# Mutating a minibinder against a flavin reductase family protein

The target was a flavin reductase family protein from a Syntrophomonadaceae bacterium.

Target sequence: MLEQLPRGAFLSVRAGDKINTMTIGWGAIGCIWFKPVLMVMVRYSRFTYELMEQASEFSVCVPMDNSFKKELGIAGTKSGRDIDKFEELNLTIGPGQATDAPVIDGCGLVYECRTVFRQEMNPEYLDPAIKAKYYADDNYHVLYFGEIVASYKNK

The starting binder, 87 residues long: GEEELLDFLLSFAKPVDKNYTRDEQTVFFLENFVAMHGAGFQINFGPQAKPLIRKLFEKHFDVLEKDPDFPLKTLEEALKALDEVYQ

Predicted structure:
Amino acid sequence: MLEQLPRGAFLSVRAGDKINTMTIGWGAIGCIWFKPVLMVMVRYSRFTYELMEQASEFSVCVPMDNSFKKELGIAGTKSGRDIDKFEELNLTIGPGQATDAPVIDGCGLVYECRTVFRQEMNPEYLDPAIKAKYYADDNYHVLYFGEIVASYKNK
Amino acid sequence: GEEELLDFLLSFAKPVDKNYTRDEQTVFFLENFVAMHGAGFQINFGPQAKPLIRKLFEKHFDVLEKDPDFPLKTLEEALKALDEVYQ
Repeated sequence: MLEQLPRGAFLSVRAGDKINTMTIGWGAIGCIWFKPVLMVMVRYSRFTYELMEQASEFSVCVPMDNSFKKELGIAGTKSGRDIDKFEELNLTIGPGQATDAPVIDGCGLVYECRTVFRQEMNPEYLDPAIKAKYYADDNYHVLYFGEIVASYKNK
Repeated sequence: GEEELLDFLLSFAKPVDKNYTRDEQTVFFLENFVAMHGAGFQINFGPQAKPLIRKLFEKHFDVLEKDPDFPLKTLEEALKALDEVYQ
């Protein structure tokens, strides 16, 4: 089936004077409400969750090759509460072209999104096997549905 | 028809600079498709999109293979990625 593991992507967000990025490895892209929608998932435990709840916009930066493998690994494990992940990882950020979301320069493809819906998971509705495998610690995701308002290469 | 479906697919490739030709936007969409698949995103464009995307890869692969940022080297790899999305 798949010959290699997914590379992941950077989810980046601004709320007031705070910015953060984290690695995401699950999500979906498709047509919902006749809009081009990108859905991302953020666990309650992540600093990014706190920012996503305040923000109306976010970016997803998708490396086109393995050049960001180390940075994706670190951004997926360290908390932005304690460090500036952009400085720690030597990631250059810039302004979005269509939103206020921060954008990682040189990463590959950029999607700028405006959140159009969010949903907390109700554990009662989770398949028991999925709940047991991925949510045994009660650290559920919140789902964020973003309309894609711009997409471009940011080499 | 097929033109409406293409318009739908191209809505996922919204460059801020609007000086793209329809063929250039199509190539950009195909790059987005491969990148999103490689990043691990579930892609849900519906079953009717698969044969159109196949035709678009077949038509435009000579342009894609010249792009140094495009990670796939052969049309066979692109069509394999398409099959993986729809499994």

The site on the target consisted mostly of β-strand residues, including Ala28 to Cys31, Leu109, Tyr111 and Ile148 to Lys153, together with loops such as the N-terminal segment. All structures and outcomes came from comparing computer predictions, and none was measured. Each candidate was made from, and judged against, the best binder so far, called the working design.

## Phe45Tyr

Binder Phe45, in a loop, lay against target Gly30. With tyrosine there, predicted binding improved, and this candidate became the working design. The new ring reached target Ile29 as well as Gly30. Its hydroxyl showed no hydrogen bond to the target, so the gain may have come from how the ring sat.

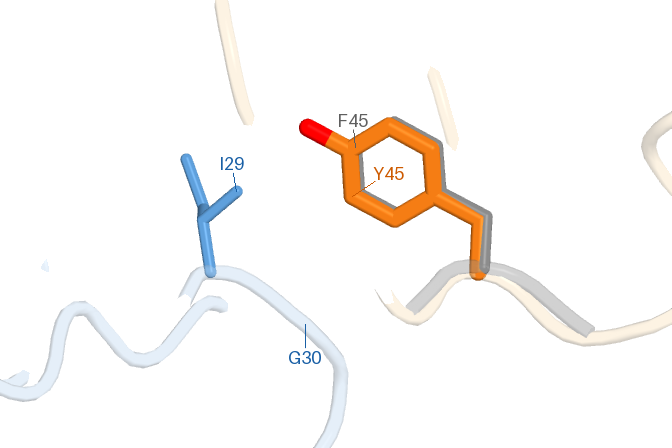
Phe45Tyr beside target Ile29 and Gly30, with the old side chain gray, the new one orange and target residues blue. Each close-up shows one of several predicted models, with close polar atoms joined by dashes; some don't hold up in repeat predictions, and the text doesn't count them.

## Asn32Asp

Asn32, on the binder's second helix, touched target Leu109 and Tyr111 and hydrogen-bonded to Tyr111 and Ser151. The aspartate candidate was predicted to bind far more weakly than the working design. The Ser151 bond disappeared, as did the salt bridge from binder Asp69 to target Lys153. Partly burying a negative charge beside a leucine was probably costly.

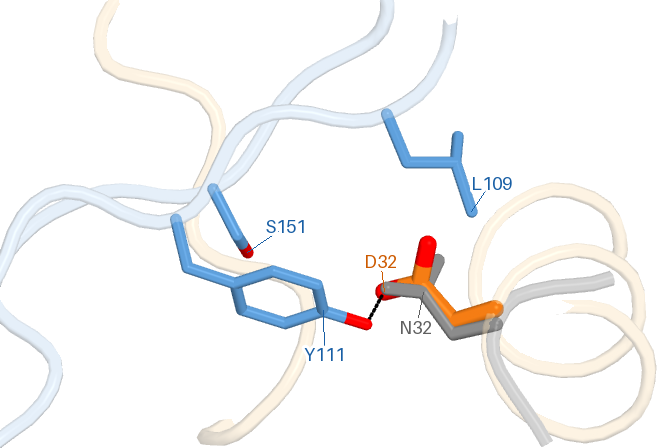
Asn32Asp with target Leu109, Tyr111 and Ser151.

## Phe41Tyr

The binder's loop residue Phe41 nestled among target Ala9, Ile24, Gly27, Ala28 and Leu38. With tyrosine in place, modelled binding was weaker than for the working design. The residue exchanged target Ala9 for Trp26 and hydrogen-bonded to the Met39 backbone. In this largely nonpolar pocket, that bond may not have repaid the cost of stripping water from a hydroxyl.

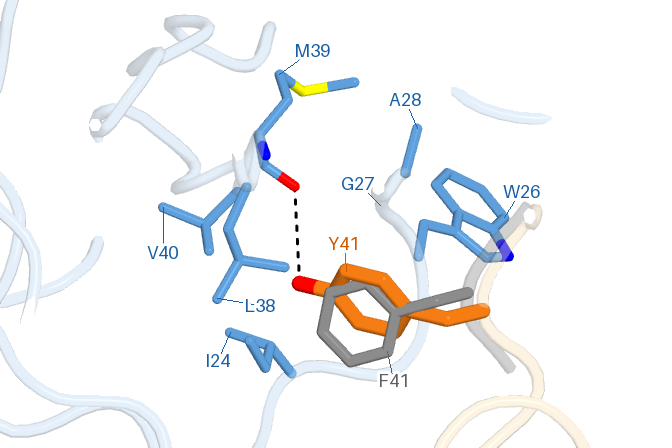
Phe41Tyr among target Ile24, Trp26, Gly27, Ala28, Leu38 and Met39.

## His37Ala

His37, on the binder's second helix, only grazed target Met1 and Leu5. Predicted binding held steady with alanine, and the mutation was not kept. Ala37 touched target Leu2, and other contacts around the target's N-terminus shifted, suggesting that the histidine ring contributed little.

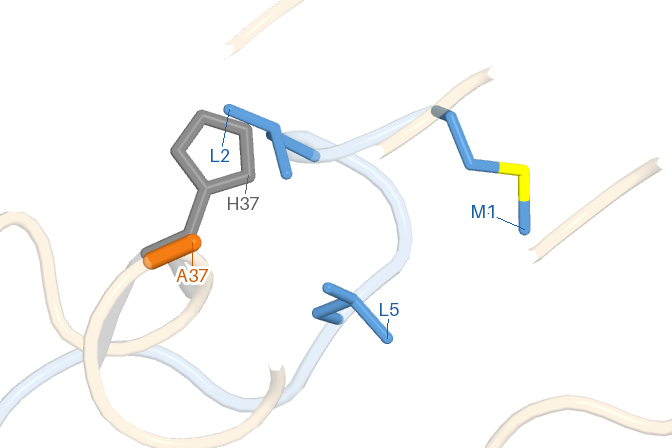
His37Ala near target Met1, Leu2 and Leu5.

## Ile43Met

In the binder's loop, Ile43 rested on target Ile29. The methionine candidate was computed to bind much more weakly than the working design. Met43 still met Ile29, but binder Tyr45 lost its contacts with target Ile29 and Gly30. The stiffer, β-branched isoleucine may have held the loop in shape better than flexible methionine.

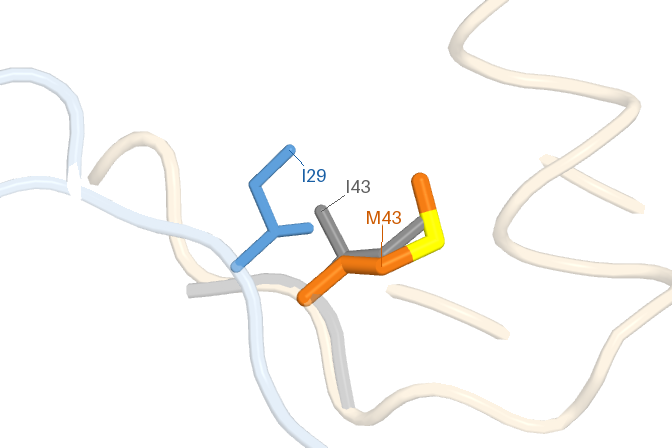
Ile43Met beside target Ile29.

## Val16Leu + Ala35Val

Binder Val16, in a loop, touched target Gln97 and Ala150, while Ala35, on the second helix, scarcely reached target Val62 and Leu109. With both mutations in place, predicted binding was stronger, and the pair entered the working design. Leu16 met target Gln97 and Tyr152, and Val35 settled against target Val62, Met64 and Leu109. Better filling of that hydrophobic patch was a plausible reason, although neither mutation was tested alone.

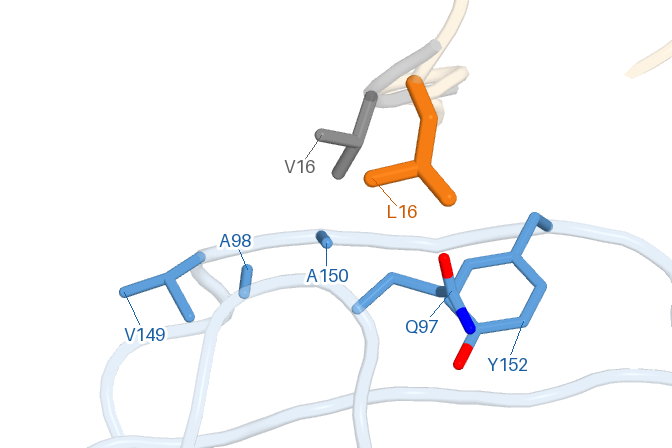
Val16Leu with target Gln97, Ala98, Val149, Ala150 and Tyr152.

## Ala39Ser

Ala39, on the binder's second helix, shared a backbone hydrogen bond with target Gly8. Serine worsened predicted binding. That bond survived, but the backbone-to-backbone bond between binder Lys14 and target Ser151 did not. The added hydroxyl found no target partner, so it may have lost water without compensation.

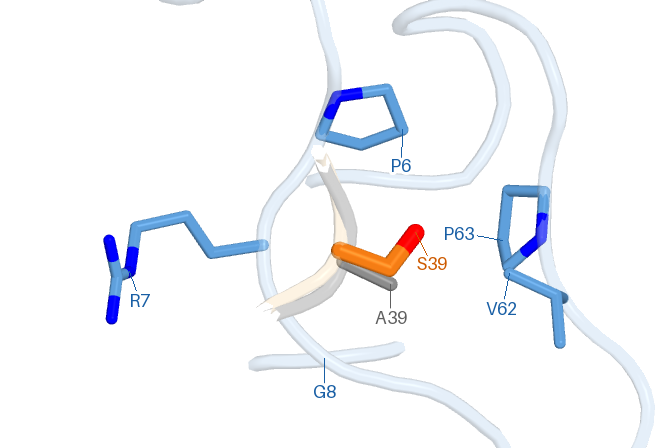
Ala39Ser near target Pro6, Arg7, Gly8, Val62 and Pro63.

## Leu16Phe + Gln42Thr

Both positions lay in binder loops. Leu16 touched target Gln97 and Tyr152, while Gln42 lay against target Ala28 and made backbone hydrogen bonds with Gly27 and Ile29. This candidate was predicted to bind more weakly than the working design. Thr42 preserved its position's contacts, whereas Phe16 lost Tyr152. The ring may have fitted poorly, but a cost from threonine could not be excluded.

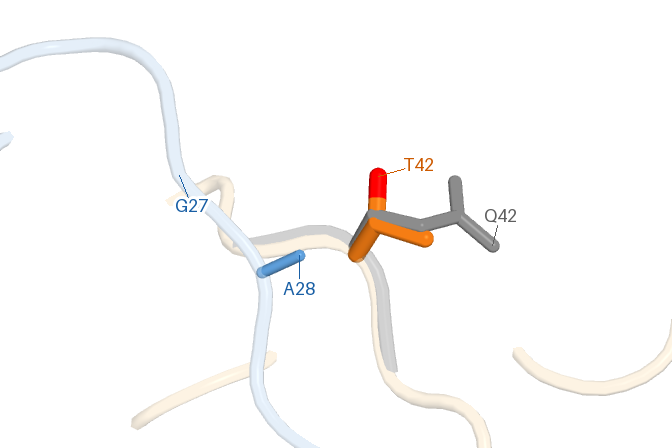
Gln42Thr beside target Gly27 and Ala28.

## Asn44Tyr

The binder's loop residue Asn44 held target Ile29 through a backbone hydrogen bond. With tyrosine in place, computed binding was weaker than for the working design. The bond remained and the ring gained no target partner, so the contacts did not explain the decline.

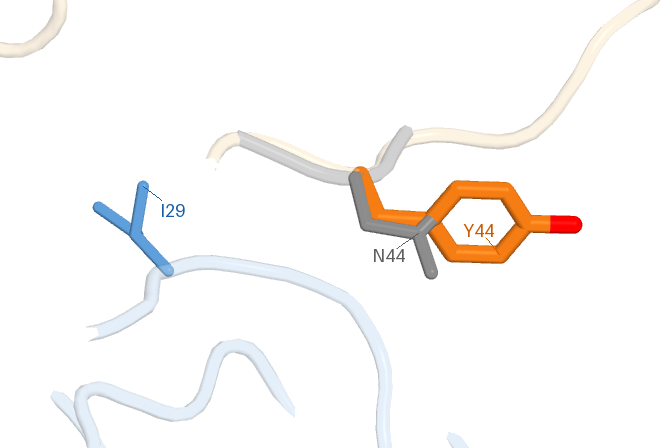
Asn44Tyr next to target Ile29.

## Phe41Thr + Tyr45Val

In the same loop, Phe41 occupied its pocket and Tyr45 covered target Gly30. Replacing both rings worsened predicted binding sharply. Thr41 touched target Gly27, Ala28 and Ile29 but no longer Ala9, Ile24 or Leu38, and Val45 merely brushed target Cys31. Binder Gln42 also lost its backbone bond to target Gly27. Emptying the pocket probably mattered, though the two mutations' effects could not be separated.

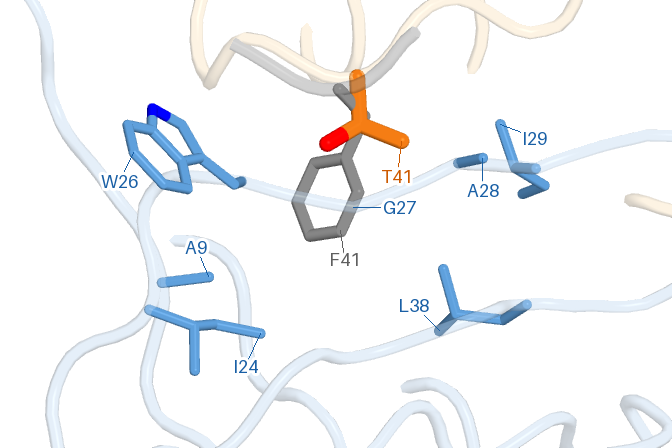
Phe41Thr among target Ala9, Ile24, Gly27, Ala28, Ile29 and Leu38.

## Leu72Phe

Leu72, in a later binder loop, leaned on target Leu2. The phenylalanine candidate was expected to bind more weakly than the working design. It kept that contact, but binder Pro71 parted from target Leu5, and binder Gly38 gained a backbone bond to target Arg7. The larger ring perhaps disturbed the fit around the target's N-terminus.

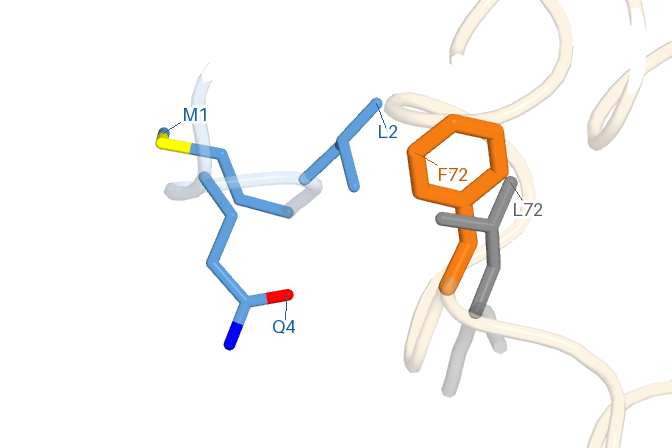
Leu72Phe near target Met1, Leu2 and Gln4.

## Gly40Tyr

Gly40, just after the binder's second helix, made only glancing contact with target Arg7, Gly25 and Gly27. With tyrosine in place, predicted binding was far weaker than for the working design. The contacts were unchanged and offered no explanation. The loop may have needed glycine's small size or its access to unusual backbone angles.

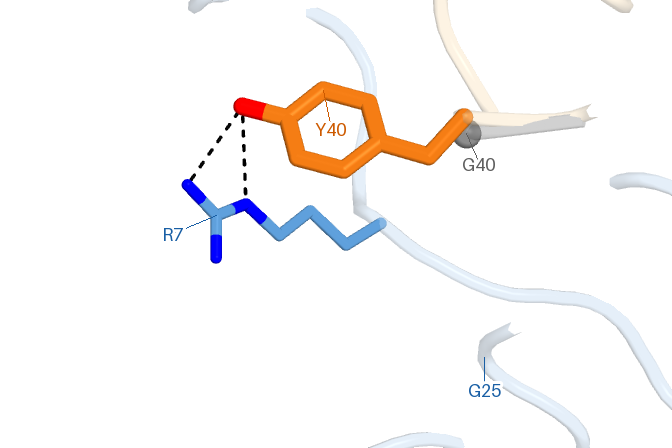
Gly40Tyr with target Arg7 and Gly25.

## Ala13Arg

Ala13, in the loop after the binder's first helix, lightly touched target Ser151. Modelled binding worsened with arginine. Arg13 lay against target Ser151 and Tyr152 and hydrogen-bonded to the Ser151 backbone, but binder Phe28 lost its hold on target Leu109, Ser151 and Tyr152. The long side chain appeared to win its contacts at the expense of more useful aromatic packing.

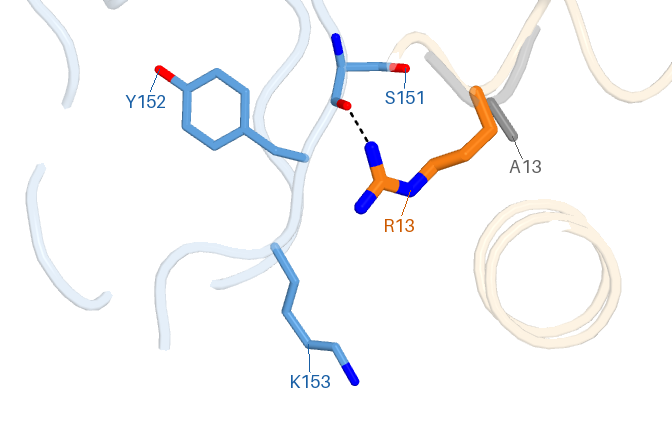
Ala13Arg beside target Ser151, Tyr152 and Lys153.

## Asn32Ala

By this stage, the binder's helical Asn32 touched target Leu109 but no longer made its earlier hydrogen bonds. The alanine candidate was predicted to bind more strongly and became the working design. Ala32 retained the Leu109 contact, and binder Lys14 gained one with target Ala150. Together with the aspartate result, this suggested that a small nonpolar side chain suited the spot better than a polar or charged one. Alanine's preference for helices may also have helped.

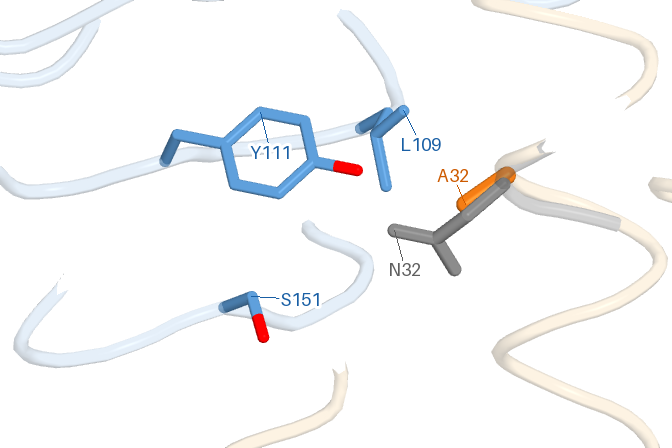
Asn32Ala with target Leu109, Tyr111 and Ser151.

## Glu65Lys

Glu65, on the binder's third helix, had no consistent contact with the target. With lysine in place, predicted binding was about the same, and the working design kept glutamate. Lysine found no lasting partner either, which probably explained why reversing the charge mattered so little.

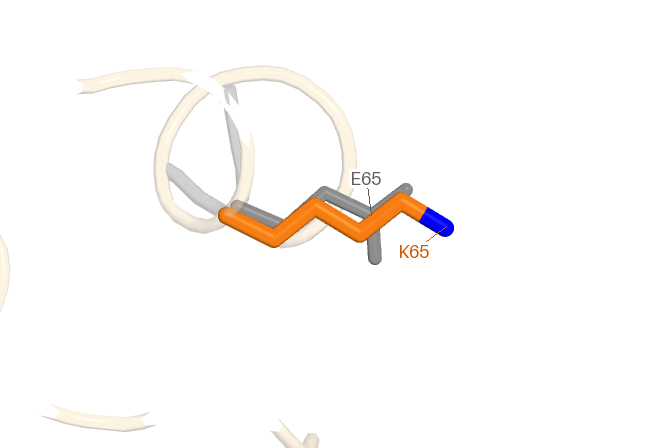
Glu65Lys, with no target residue close enough to be drawn.

## His37Met + Ala39Gln

On the binder's second helix, His37 now touched target Leu2, and Ala39 made its backbone bond with target Gly8. The double mutation worsened predicted binding greatly. Met37 stayed on Leu2, while Gln39 touched target Val62 and hydrogen-bonded to the backbones of Pro6, Gly8 and Pro63. However, binder Val35 lost target Val62, and binder Phe41 lost target Ala9 and Ile24. Glutamine may have crowded these neighbours, although it was not tested alone.

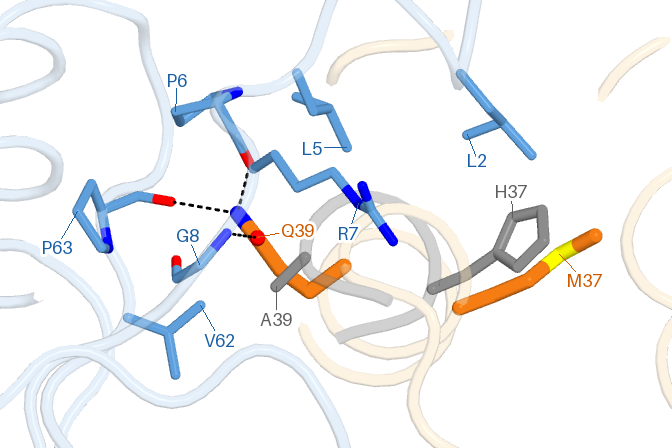
His37Met + Ala39Gln near target Leu2, Pro6, Gly8, Val62 and Pro63.

## Glu84Asp

Glu84, on the binder's fourth helix, just reached target Met1. The aspartate candidate was computed to bind about as strongly as the working design and was not adopted. Asp84 made fuller contact with Met1, while binder Asp69 stopped packing against target Lys155. Shortening an acidic side chain at the interface's edge apparently changed little.

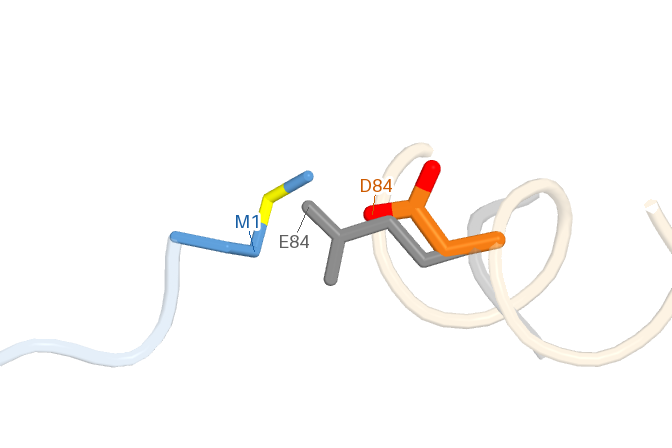
Glu84Asp beside target Met1.

## His37Asn + Ala39Gln

The starting contacts were again binder His37 against target Leu2 and binder Ala39 bonded to target Gly8. With asparagine and glutamine in place, predicted binding was weaker than for the working design. Asn37 made no persistent target contact, and Gln39 touched target Val62 and bonded to the Pro6 and Gly8 backbones. Binder Phe41 again lost target Ile24, consistent with crowding by glutamine, though the change at position 37 may have contributed.

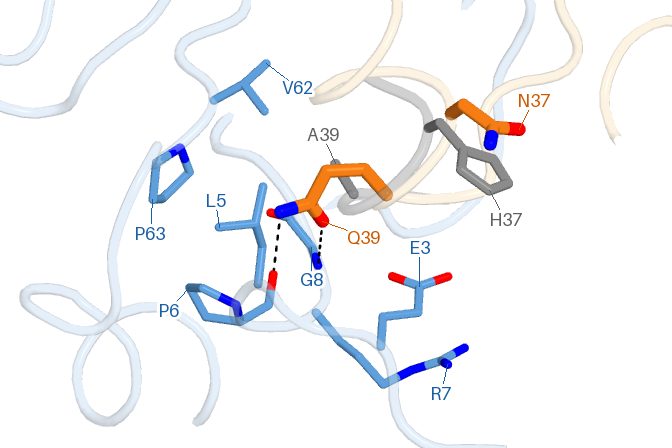
His37Asn + Ala39Gln near target Leu5, Pro6, Gly8, Val62 and Pro63.

## The resulting design and what the target favored

The best design carried Val16Leu + Asn32Ala + Ala35Val + Phe45Tyr. It was predicted to bind far better than the starting binder, and its interface was modelled with confidence.

Final sequence: GEEELLDFLLSFAKPLDKNYTRDEQTVFFLEAFVVMHGAGFQINYGPQAKPLIRKLFEKHFDVLEKDPDFPLKTLEEALKALDEVYQ

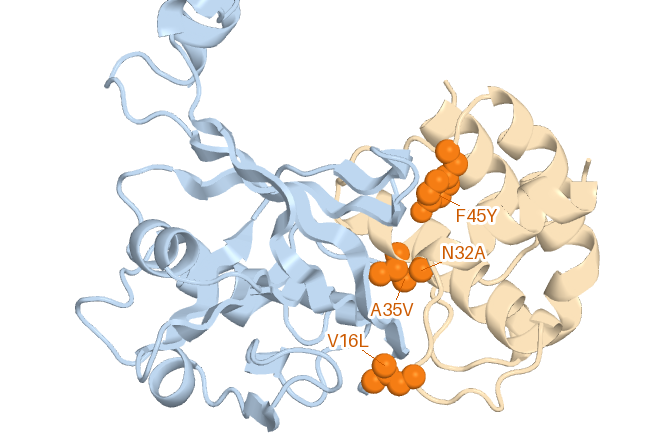
The final complex, with the target pale blue, the binder pale orange and side chains that differ from the start as orange spheres.

The predictions favored a binder anchored by backbone hydrogen bonds, from Gln42 and Asn44 to the target's Gly27 to Ile29 stretch, from Ala39 to target Gly8, and from Lys14 to target Ser151. Along the binder's central segment, they preferred small residues at 39 and 40, phenylalanine at 41 in the nonpolar pocket, isoleucine at 43 and tyrosine at 45.

They also favored a nonpolar helix face over target Leu109, formed by binder Phe28, a small Ala32, Val35 and Met36, with Val35 supported only jointly with Leu16. Binder Phe8 and Phe12 added packing near target Cys31, and the acidic Glu31, Asp67 and Asp69 paired with target Lys153 or Lys155, though these five positions were never varied.

The predictions argued against negative charge at binder position 32, hydroxyls at 39 or 41, methionine at 43, and added bulk at 13, 40, 44 or 72. New hydrogen bonds brought no predicted gain where existing hydrophobic packing was lost.